# Reading a nanobody's interface with a GGDEF domain protein

A tryptophan on a loop is the landmark of this site on a GGDEF domain-containing protein from Eubacteriales. Around it lie tyrosines, an arginine and several acidic side chains. The binder is a nanobody (VHH), numbered sequentially rather than by an antibody scheme. None of these binders has been made or tested; all structures and binding effects are computed.

Target sequence: MYSAIFIDIDDFRNFNNDYGHFVGDEDLINVSKAIINGVRKNDRVYRYGWEEIVIILKGCNKEEAFIVAEKIRNNVSSIDNSILHKMSISLGVSAYPVDGGNVEEIIQACDEALLYAKNKGKNKTVVFNKNLN

Starting nanobody: QVKLEESGGGLVQAGGSLRLSCAASGSTSSLSNMGWFRQAPGKEREFVADIRLLLGRTYYADSVKGRFTIYRDNYKNTVYLQMNSLKPEDTAVYYCNAIDKETWLPYWGQGTQVTVSS

In silico complex, binder last:
Amino acid sequence: MYSAIFIDIDDFRNFNNDYGHFVGDEDLINVSKAIINGVRKNDRVYRYGWEEIVIILKGCNKEEAFIVAEKIRNNVSSIDNSILHKMSISLGVSAYPVDGGNVEEIIQACDEALLYAKNKGKNKTVVFNKNLN
Amino acid sequence: QVKLEESGGGLVQAGGSLRLSCAASGSTSSLSNMGWFRQAPGKEREFVADIRLLLGRTYYADSVKGRFTIYRDNYKNTVYLQMNSLKPEDTAVYYCNAIDKETWLPYWGQGTQVTVSS
Repeated sequence: MYSAIFIDIDDFRNFNNDYGHFVGDEDLINVSKAIINGVRKNDRVYRYGWEEIVIILKGCNKEEAFIVAEKIRNNVSSIDNSILHKMSISLGVSAYPVDGGNVEEIIQACDEALLYAKNKGKNKTVVFNKNLN
Repeated sequence: QVKLEESGGGLVQAGGSLRLSCAASGSTSSLSNMGWFRQAPGKEREFVADIRLLLGRTYYADSVKGRFTIYRDNYKNTVYLQMNSLKPEDTAVYYCNAIDKETWLPYWGQGTQVTVSS
């Protein structure tokens, strides 16, 4: 049993001027630190693109994963970046085996939950279920 | 380690088309994405297009949407950038890029020149 969290940085392109390397690097570093501070030593954190991060929480159910995801979301929202802007992330949560039979299906499920979070205003965590749409 | 090799650049007239290829070799199973950046003389490197390898989602810079298409060949570890309706403003060195999902380190190719004549 494990859970997955799929994270996307809200409005990342607005902050980084089409992935420019001189401004956006500080924002990505700060968000990365906030994410790492919200997970346990044995949790696995993968970068899935310039602004997408996937976390694997071994031995966590969906309810425990939601608590971890909300801790991470609050850590990111608490970054004091008074020079530039306030940061936020959107998160999707899924769990094996309840939401899929393999890791690819679990990542697809949490991606669907993430898209729902983004469409419903961003800066929130959504737990996958088959009735989301 | 991962090595990225670009090909397909060249000189083309405005309105024409080119297809760039980027072949990845080495320990490619850890890559999360492959994509393209470009750098024109005197300008900073800018994002062009990207494909996420697990779920296949694609992303484009606003300046190329509708003209450029990124796609992959899963069997060859190769990503293509089809560039249509080329403009002189597309003249740049195009760099293939990928990110290691575990180390978070980016990989870059050596670049391929695209020149669009008016």

At the start, the binder's CDR3 loop lies along target V45 to W50, with framework aromatics also touching W50. CDR1 meets target R47 and Y48, while CDR2 reaches E51, E52 and the helix bearing I107 and D111. Each variant is built on the current lead, initially this starting design, and compared with it.

## 1. Position 32

Q: True or false: S to G at binder position 32 strengthens predicted binding.

A: True; predicted binding improves, and this variant becomes the current lead. The CDR1 serine hydrogen-bonds to the backbone of target R47 and rests on Y48, whereas glycine only grazes them. New contacts may compensate, as binder N33, L54 and K101 now reach target G49, F6 and Y48, respectively, although binder W104 loses its backbone hydrogen bond to R47.

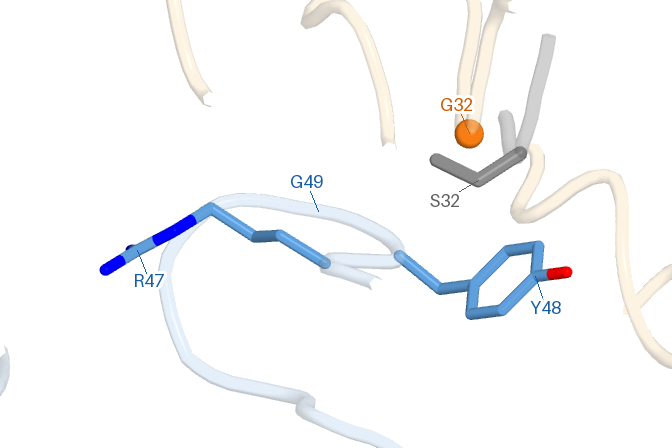
S to G at position 32 beside target R47, Y48 and G49, with the old side chain gray, the new orange and target residues blue. Dashes in these pictures mark polar contacts in a single prediction; a bond that most other predictions lack is treated as absent in the text.

## 2. Position 57

Q: Would swapping the current lead for the variant with R to H at position 57 improve predicted binding?

A: No, it is a predicted setback, so arginine stays. This CDR2 arginine forms a salt bridge with target D111. Histidine, shorter and mostly neutral, offers only a hydrogen bond, probably a poorer match for the carboxylate.

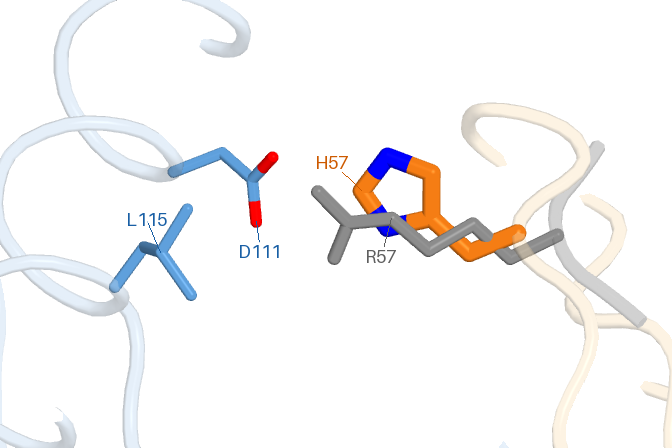
R to H at position 57, with target D111 and L115.

## 3. Position 101

Q: Is this binder improved by K to Y at position 101?

A: It appears not; predicted binding worsens sharply, and lysine stays. In CDR3, K101 lies against target Y46 and Y48 and makes a backbone-to-backbone hydrogen bond with R47. The tyrosine variant has no reliable modelled placement, so its contacts cannot be read.

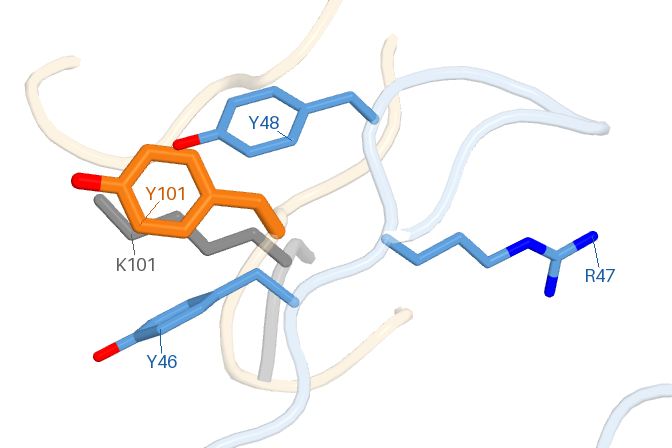
K to Y at position 101, with target Y46, R47 and Y48.

## 4. Position 101

Q: Does K to L at position 101 favour or disfavour predicted binding?

A: It strongly disfavours predicted binding and is dropped. Again the complex cannot be modelled with confidence. Leucine is smaller than tyrosine, so ring bulk alone seems an insufficient explanation. Lysine's flexible chain or its charge may suit target Y46 and Y48.

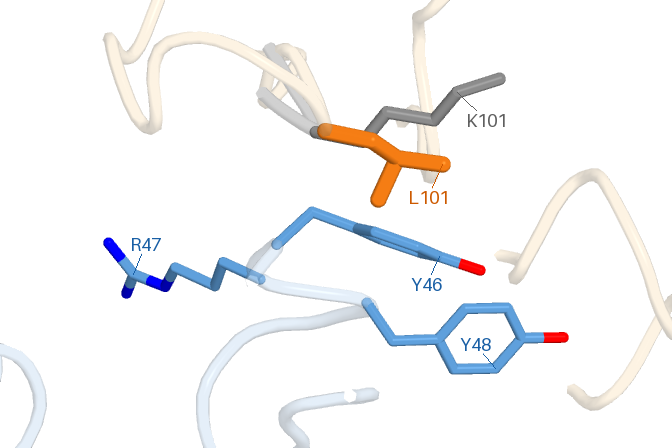
K to L at position 101, with target Y46, R47 and Y48.

## 5. Positions 33 and 54

Q: Is the combined effect of N to S at position 33 and L to F at position 54 on predicted affinity positive, negative or null?

A: Negative in the prediction, so neither is kept. In CDR1, asparagine sits against target G49, which serine hardly reaches. In CDR2, leucine touches target F6, Y48 and I107; phenylalanine trades F6 for E104. Either replacement could be responsible.

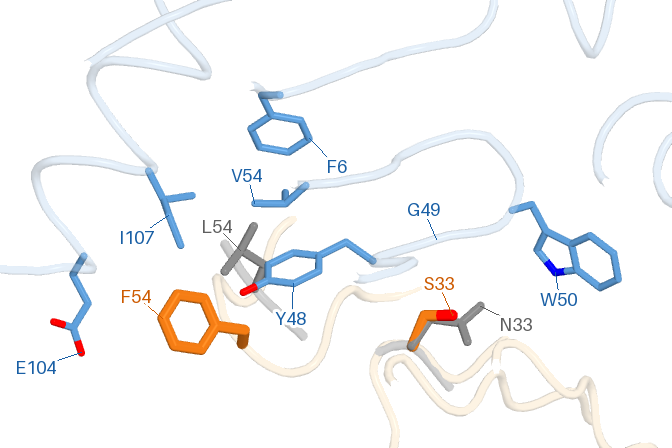
N to S at position 33 and L to F at position 54, with target F6, Y48, G49, E104 and I107.

## 6. Position 32

Q: True or false: G to K at binder position 32 strengthens predicted binding.

A: False; predicted binding gets much weaker, and glycine stays. No dependable arrangement of the complex emerges. Glycine skims target R47, Y48 and G49, so a long side chain may lack room here, and a positive charge near R47 is unlikely to help.

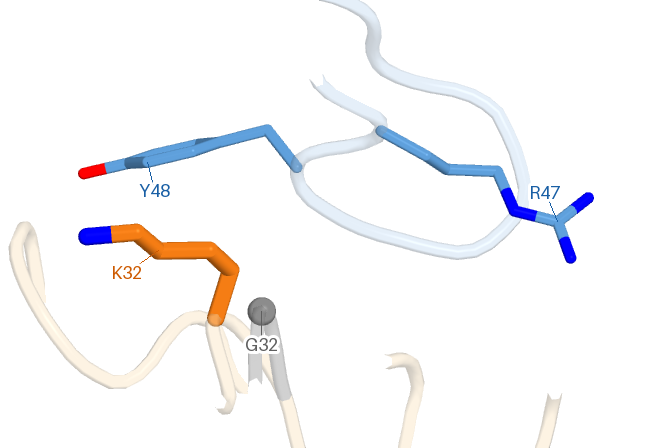
G to K at position 32, with target R47 and Y48.

## 7. Position 52

Q: Would swapping the current lead for the variant with R to K at position 52 improve predicted binding?

A: Yes, it is a predicted improvement, and lysine is carried forward. The CDR2 arginine touches target G49 and forms salt bridges with E51 and E52. Lysine keeps the E51 bridge and simply rests against E52. Both lie near the like-charged target R13. These contacts do not explain the gain.

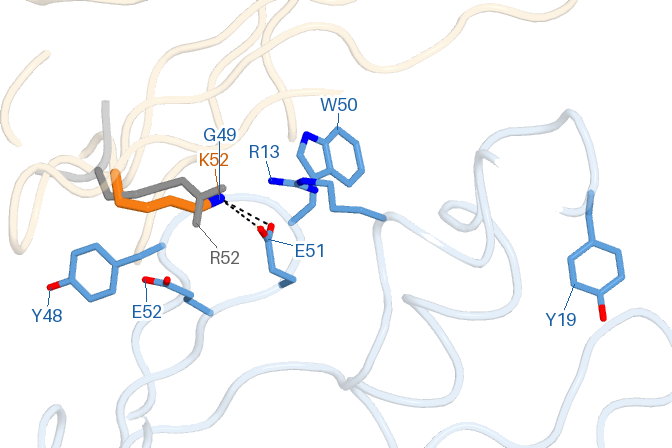
R to K at position 52, with target R13, G49, E51 and E52.

## 8. Positions 52 and 97

Q: Is this binder improved by K to T at position 52 together with N to L at position 97?

A: It appears not; predicted binding falls steeply, and both are discarded. The variant cannot be placed convincingly. Threonine cannot reproduce lysine's salt bridge to target E51, and leucine's side chain cannot supply the hydrogen bond that N97 in CDR3 makes to target W50. Their effects cannot be separated.

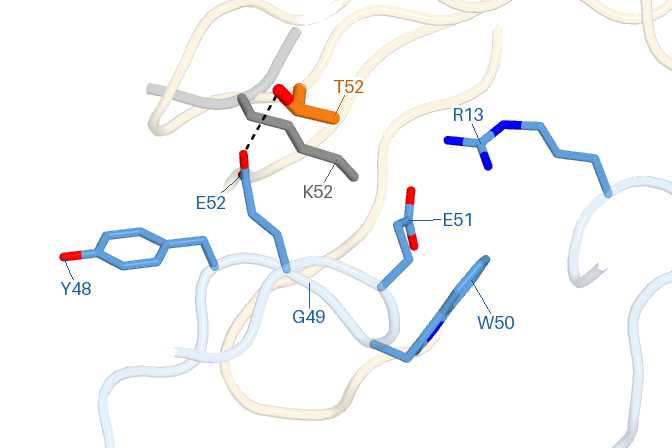
K to T at position 52, with target R13, W50, E51 and E52.

## 9. Position 32

Q: Does G to I at binder position 32 favour or disfavour predicted binding?

A: It heavily disfavours predicted binding, so glycine remains. How this variant would sit is uncertain. Isoleucine is uncharged yet fares like lysine, suggesting that space beside target R47 and Y48 is the shared problem.

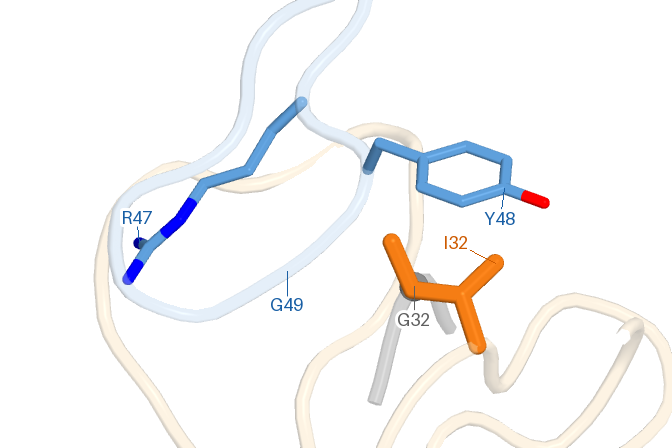
G to I at position 32, with target R47, Y48 and G49.

## 10. Position 59

Q: Is the effect of Y to H at position 59 on predicted affinity positive, negative or null?

A: Positive in the prediction, and histidine joins the current lead. The CDR2 tyrosine lies against target R13 and E52, hydrogen-bonding to the latter. Histidine only brushes R13 and E51. A smaller ring may fit this charged patch more easily, but the contacts give no clear reason.

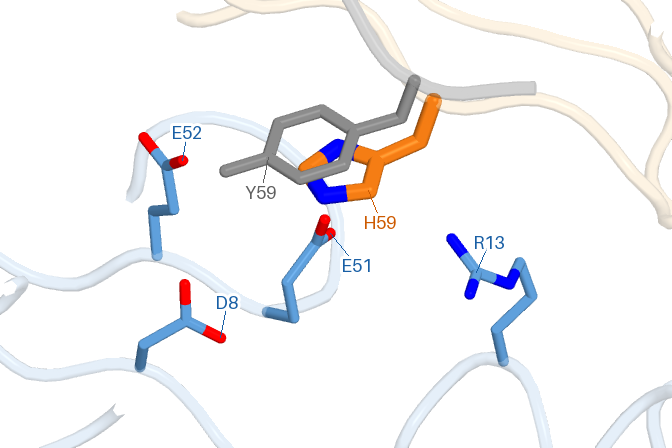
Y to H at position 59, with target R13, E51 and E52.

## 11. Position 32

Q: True or false: G to P at binder position 32 strengthens predicted binding.

A: False; predicted binding gets weaker, and proline is not kept. It does nestle against target Y48, but binder L54 loses target F6 and Y48, and binder K52 switches its salt bridge from E51 to E52. Proline is compact, yet its rigid ring may still disturb the fit.

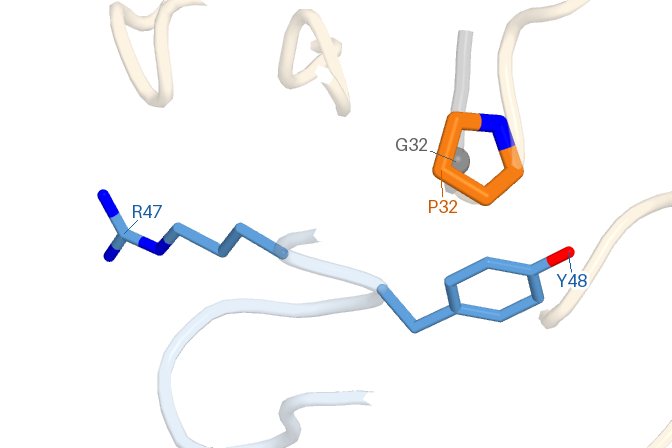
G to P at position 32, with target R47 and Y48 and the old binder laid onto the new pose.

## 12. Position 101

Q: Would swapping the current lead for the variant with K to F at position 101 improve predicted binding?

A: No, it is a large predicted setback, and lysine stays. The model offers no trustworthy complex. Tyrosine, leucine and phenylalanine all lack lysine's charge and slender shape, and either feature could matter beside target Y46 and Y48.

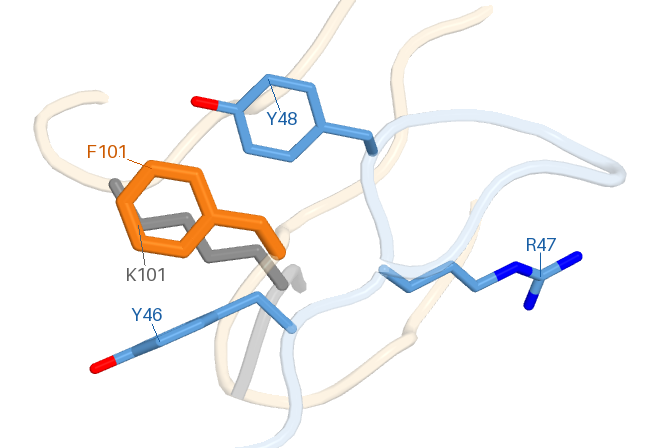
K to F at position 101, with target Y46, R47 and Y48.

## 13. Positions 52 and 59

Q: Is this binder improved by K to S at position 52 together with H to F at position 59?

A: It appears not; predicted binding is essentially unchanged, and the current lead stands. Serine gives up lysine's salt bridge with target E51 but hydrogen-bonds to E52. Phenylalanine lies against both glutamates, where histidine makes little contact. The replacements may offset each other, but a charge at position 52 seems dispensable in this pairing.

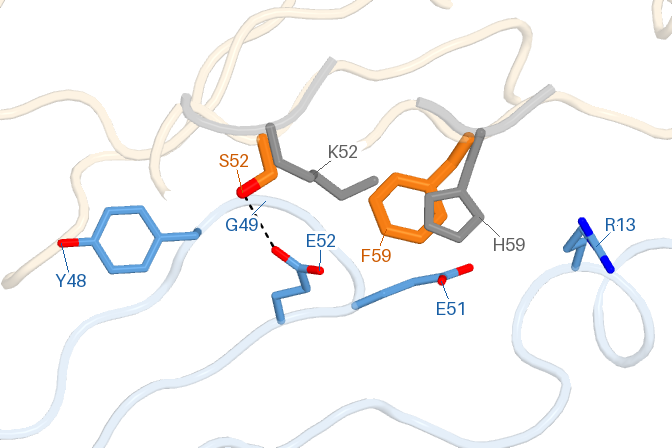
K to S at position 52 and H to F at position 59, with target R13, Y48, E51 and E52.

## 14. Position 54

Q: Does L to Y at position 54 favour or disfavour predicted binding?

A: It strongly disfavours predicted binding, so leucine stays. Like phenylalanine earlier, tyrosine keeps target Y48 and I107 while exchanging F6 for E104. With this replacement made alone, the likely reading is that an aromatic ring fits less well than leucine between the target's loop and helix.

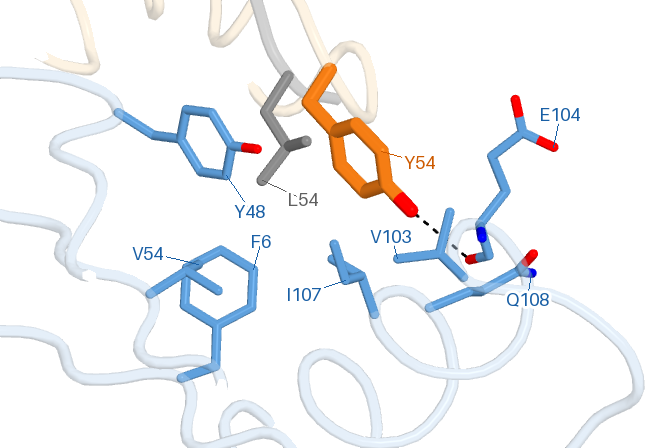
L to Y at position 54, with target F6, Y48, E104 and I107.

## 15. Position 57

Q: Is the effect of R to Y at position 57 on predicted affinity positive, negative or null?

A: Strongly negative in the prediction, so arginine remains. In the current lead it forms salt bridges with both target E52 and D111. Tyrosine touches and hydrogen-bonds to D111 alone. As with histidine, a hydrogen bond appears to be no substitute for a positive charge here.

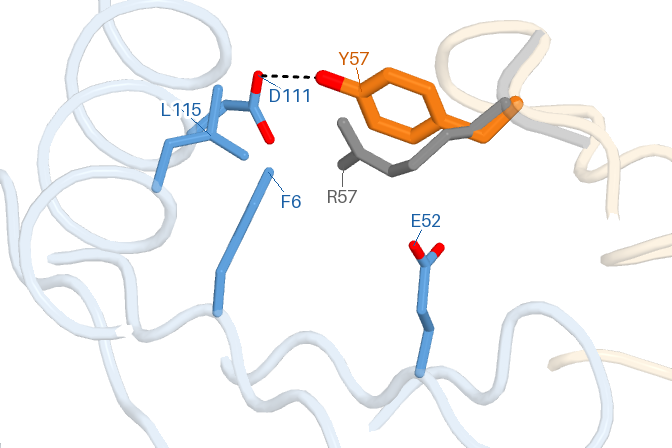
R to Y at position 57, with target F6, E52, D111 and L115.

## 16. Position 55

Q: True or false: L to N at position 55 strengthens predicted binding.

A: False; predicted binding gets much weaker, and asparagine is dropped. The CDR2 leucine leans on target F6 and D111, while asparagine scarcely meets either. Despite the nearby acid, this spot seems to favour nonpolar bulk over a polar amide.

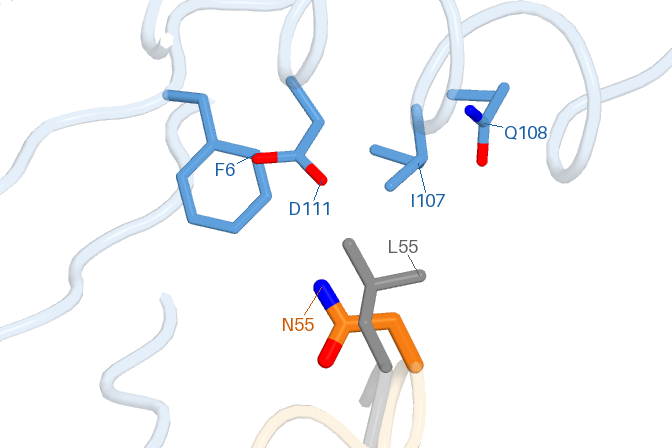
L to N at position 55, with target F6, I107, Q108 and D111.

## 17. Positions 32 and 57

Q: Would swapping the current lead for the variant with G to S at position 32 and R to L at position 57 improve predicted binding?

A: No, it is a major predicted setback, and neither is kept. No credible binding arrangement is found. Leucine cannot form arginine's salt bridges to target E52 and D111, a plausible cause given the other variants at 57. Serine beside target R47 may also contribute.

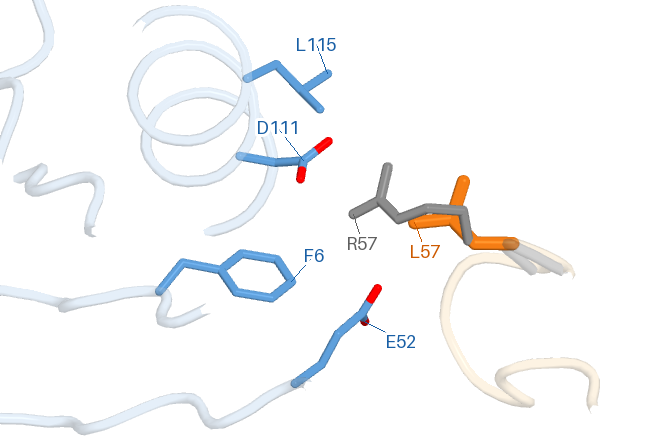
R to L at position 57, with target F6, E52, D111 and L115 and the variant laid onto the earlier design's pose.

## 18. Positions 32 and 55

Q: Is this binder improved by G to S at position 32 together with L to I at position 55?

A: It appears so; predicted binding improves, and both are kept. The binder shifts on the target. Serine regains its hydrogen bond to the target R47 backbone and its contact with Y48, while binder N33 hydrogen-bonds to the Y48 backbone. Isoleucine leaves target F6 and lies along I107, Q108 and D111. Neither replacement earns sole credit, and since glycine outperformed serine earlier, the preference at 32 may depend on context.

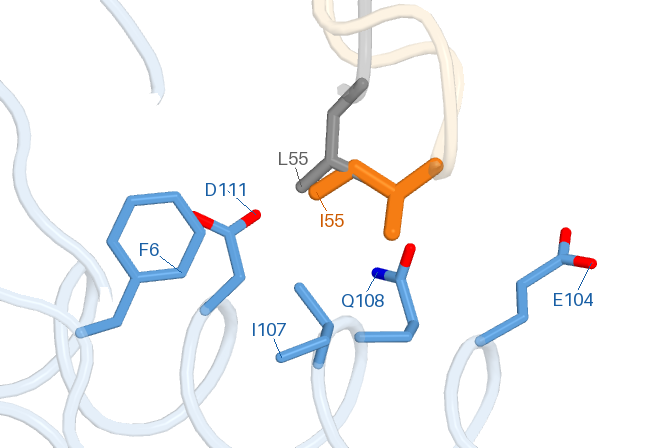
L to I at position 55, with target F6, E104, I107, Q108 and D111.

## What this target wants

Variant 18 is the best design, with a confidently modelled interface and far better predicted binding than the start. Its net replacements are R to K at position 52, L to I at 55 and Y to H at 59.

Final nanobody: QVKLEESGGGLVQAGGSLRLSCAASGSTSSLSNMGWFRQAPGKEREFVADIKLLIGRTHYADSVKGRFTIYRDNYKNTVYLQMNSLKPEDTAVYYCNAIDKETWLPYWGQGTQVTVSS

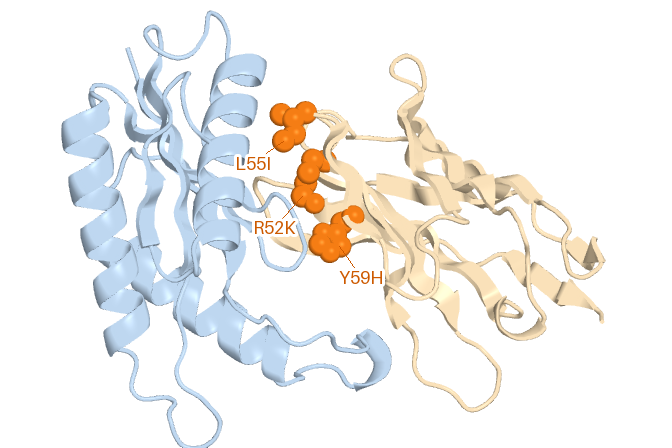
The final complex, with the target pale blue, the binder pale orange and side chains that differ from the start as orange spheres.

The predictions favour lysine at binder position 101, against target Y46 and Y48, and arginine at 57, paired with target E52 and D111. Beside the helix bearing target I107, they favour aliphatic side chains: leucine at 54, and leucine or isoleucine at 55. Binder position 32 does best with glycine or serine. Positions 52 and 59 appear more tolerant, with lysine and histidine preferred to the original arginine and tyrosine.

Binder F37, N97, I99, P106 and W108 surround target W50, and binder W104 covers the strand from V45 to R47. None is varied alone, so their importance is inferred from the modelled contacts.

The predictions argue against large side chains or proline at 32, aromatic rings at 54, asparagine at 55, loss of the positive charge at 57, and leucine or aromatic replacements at 101.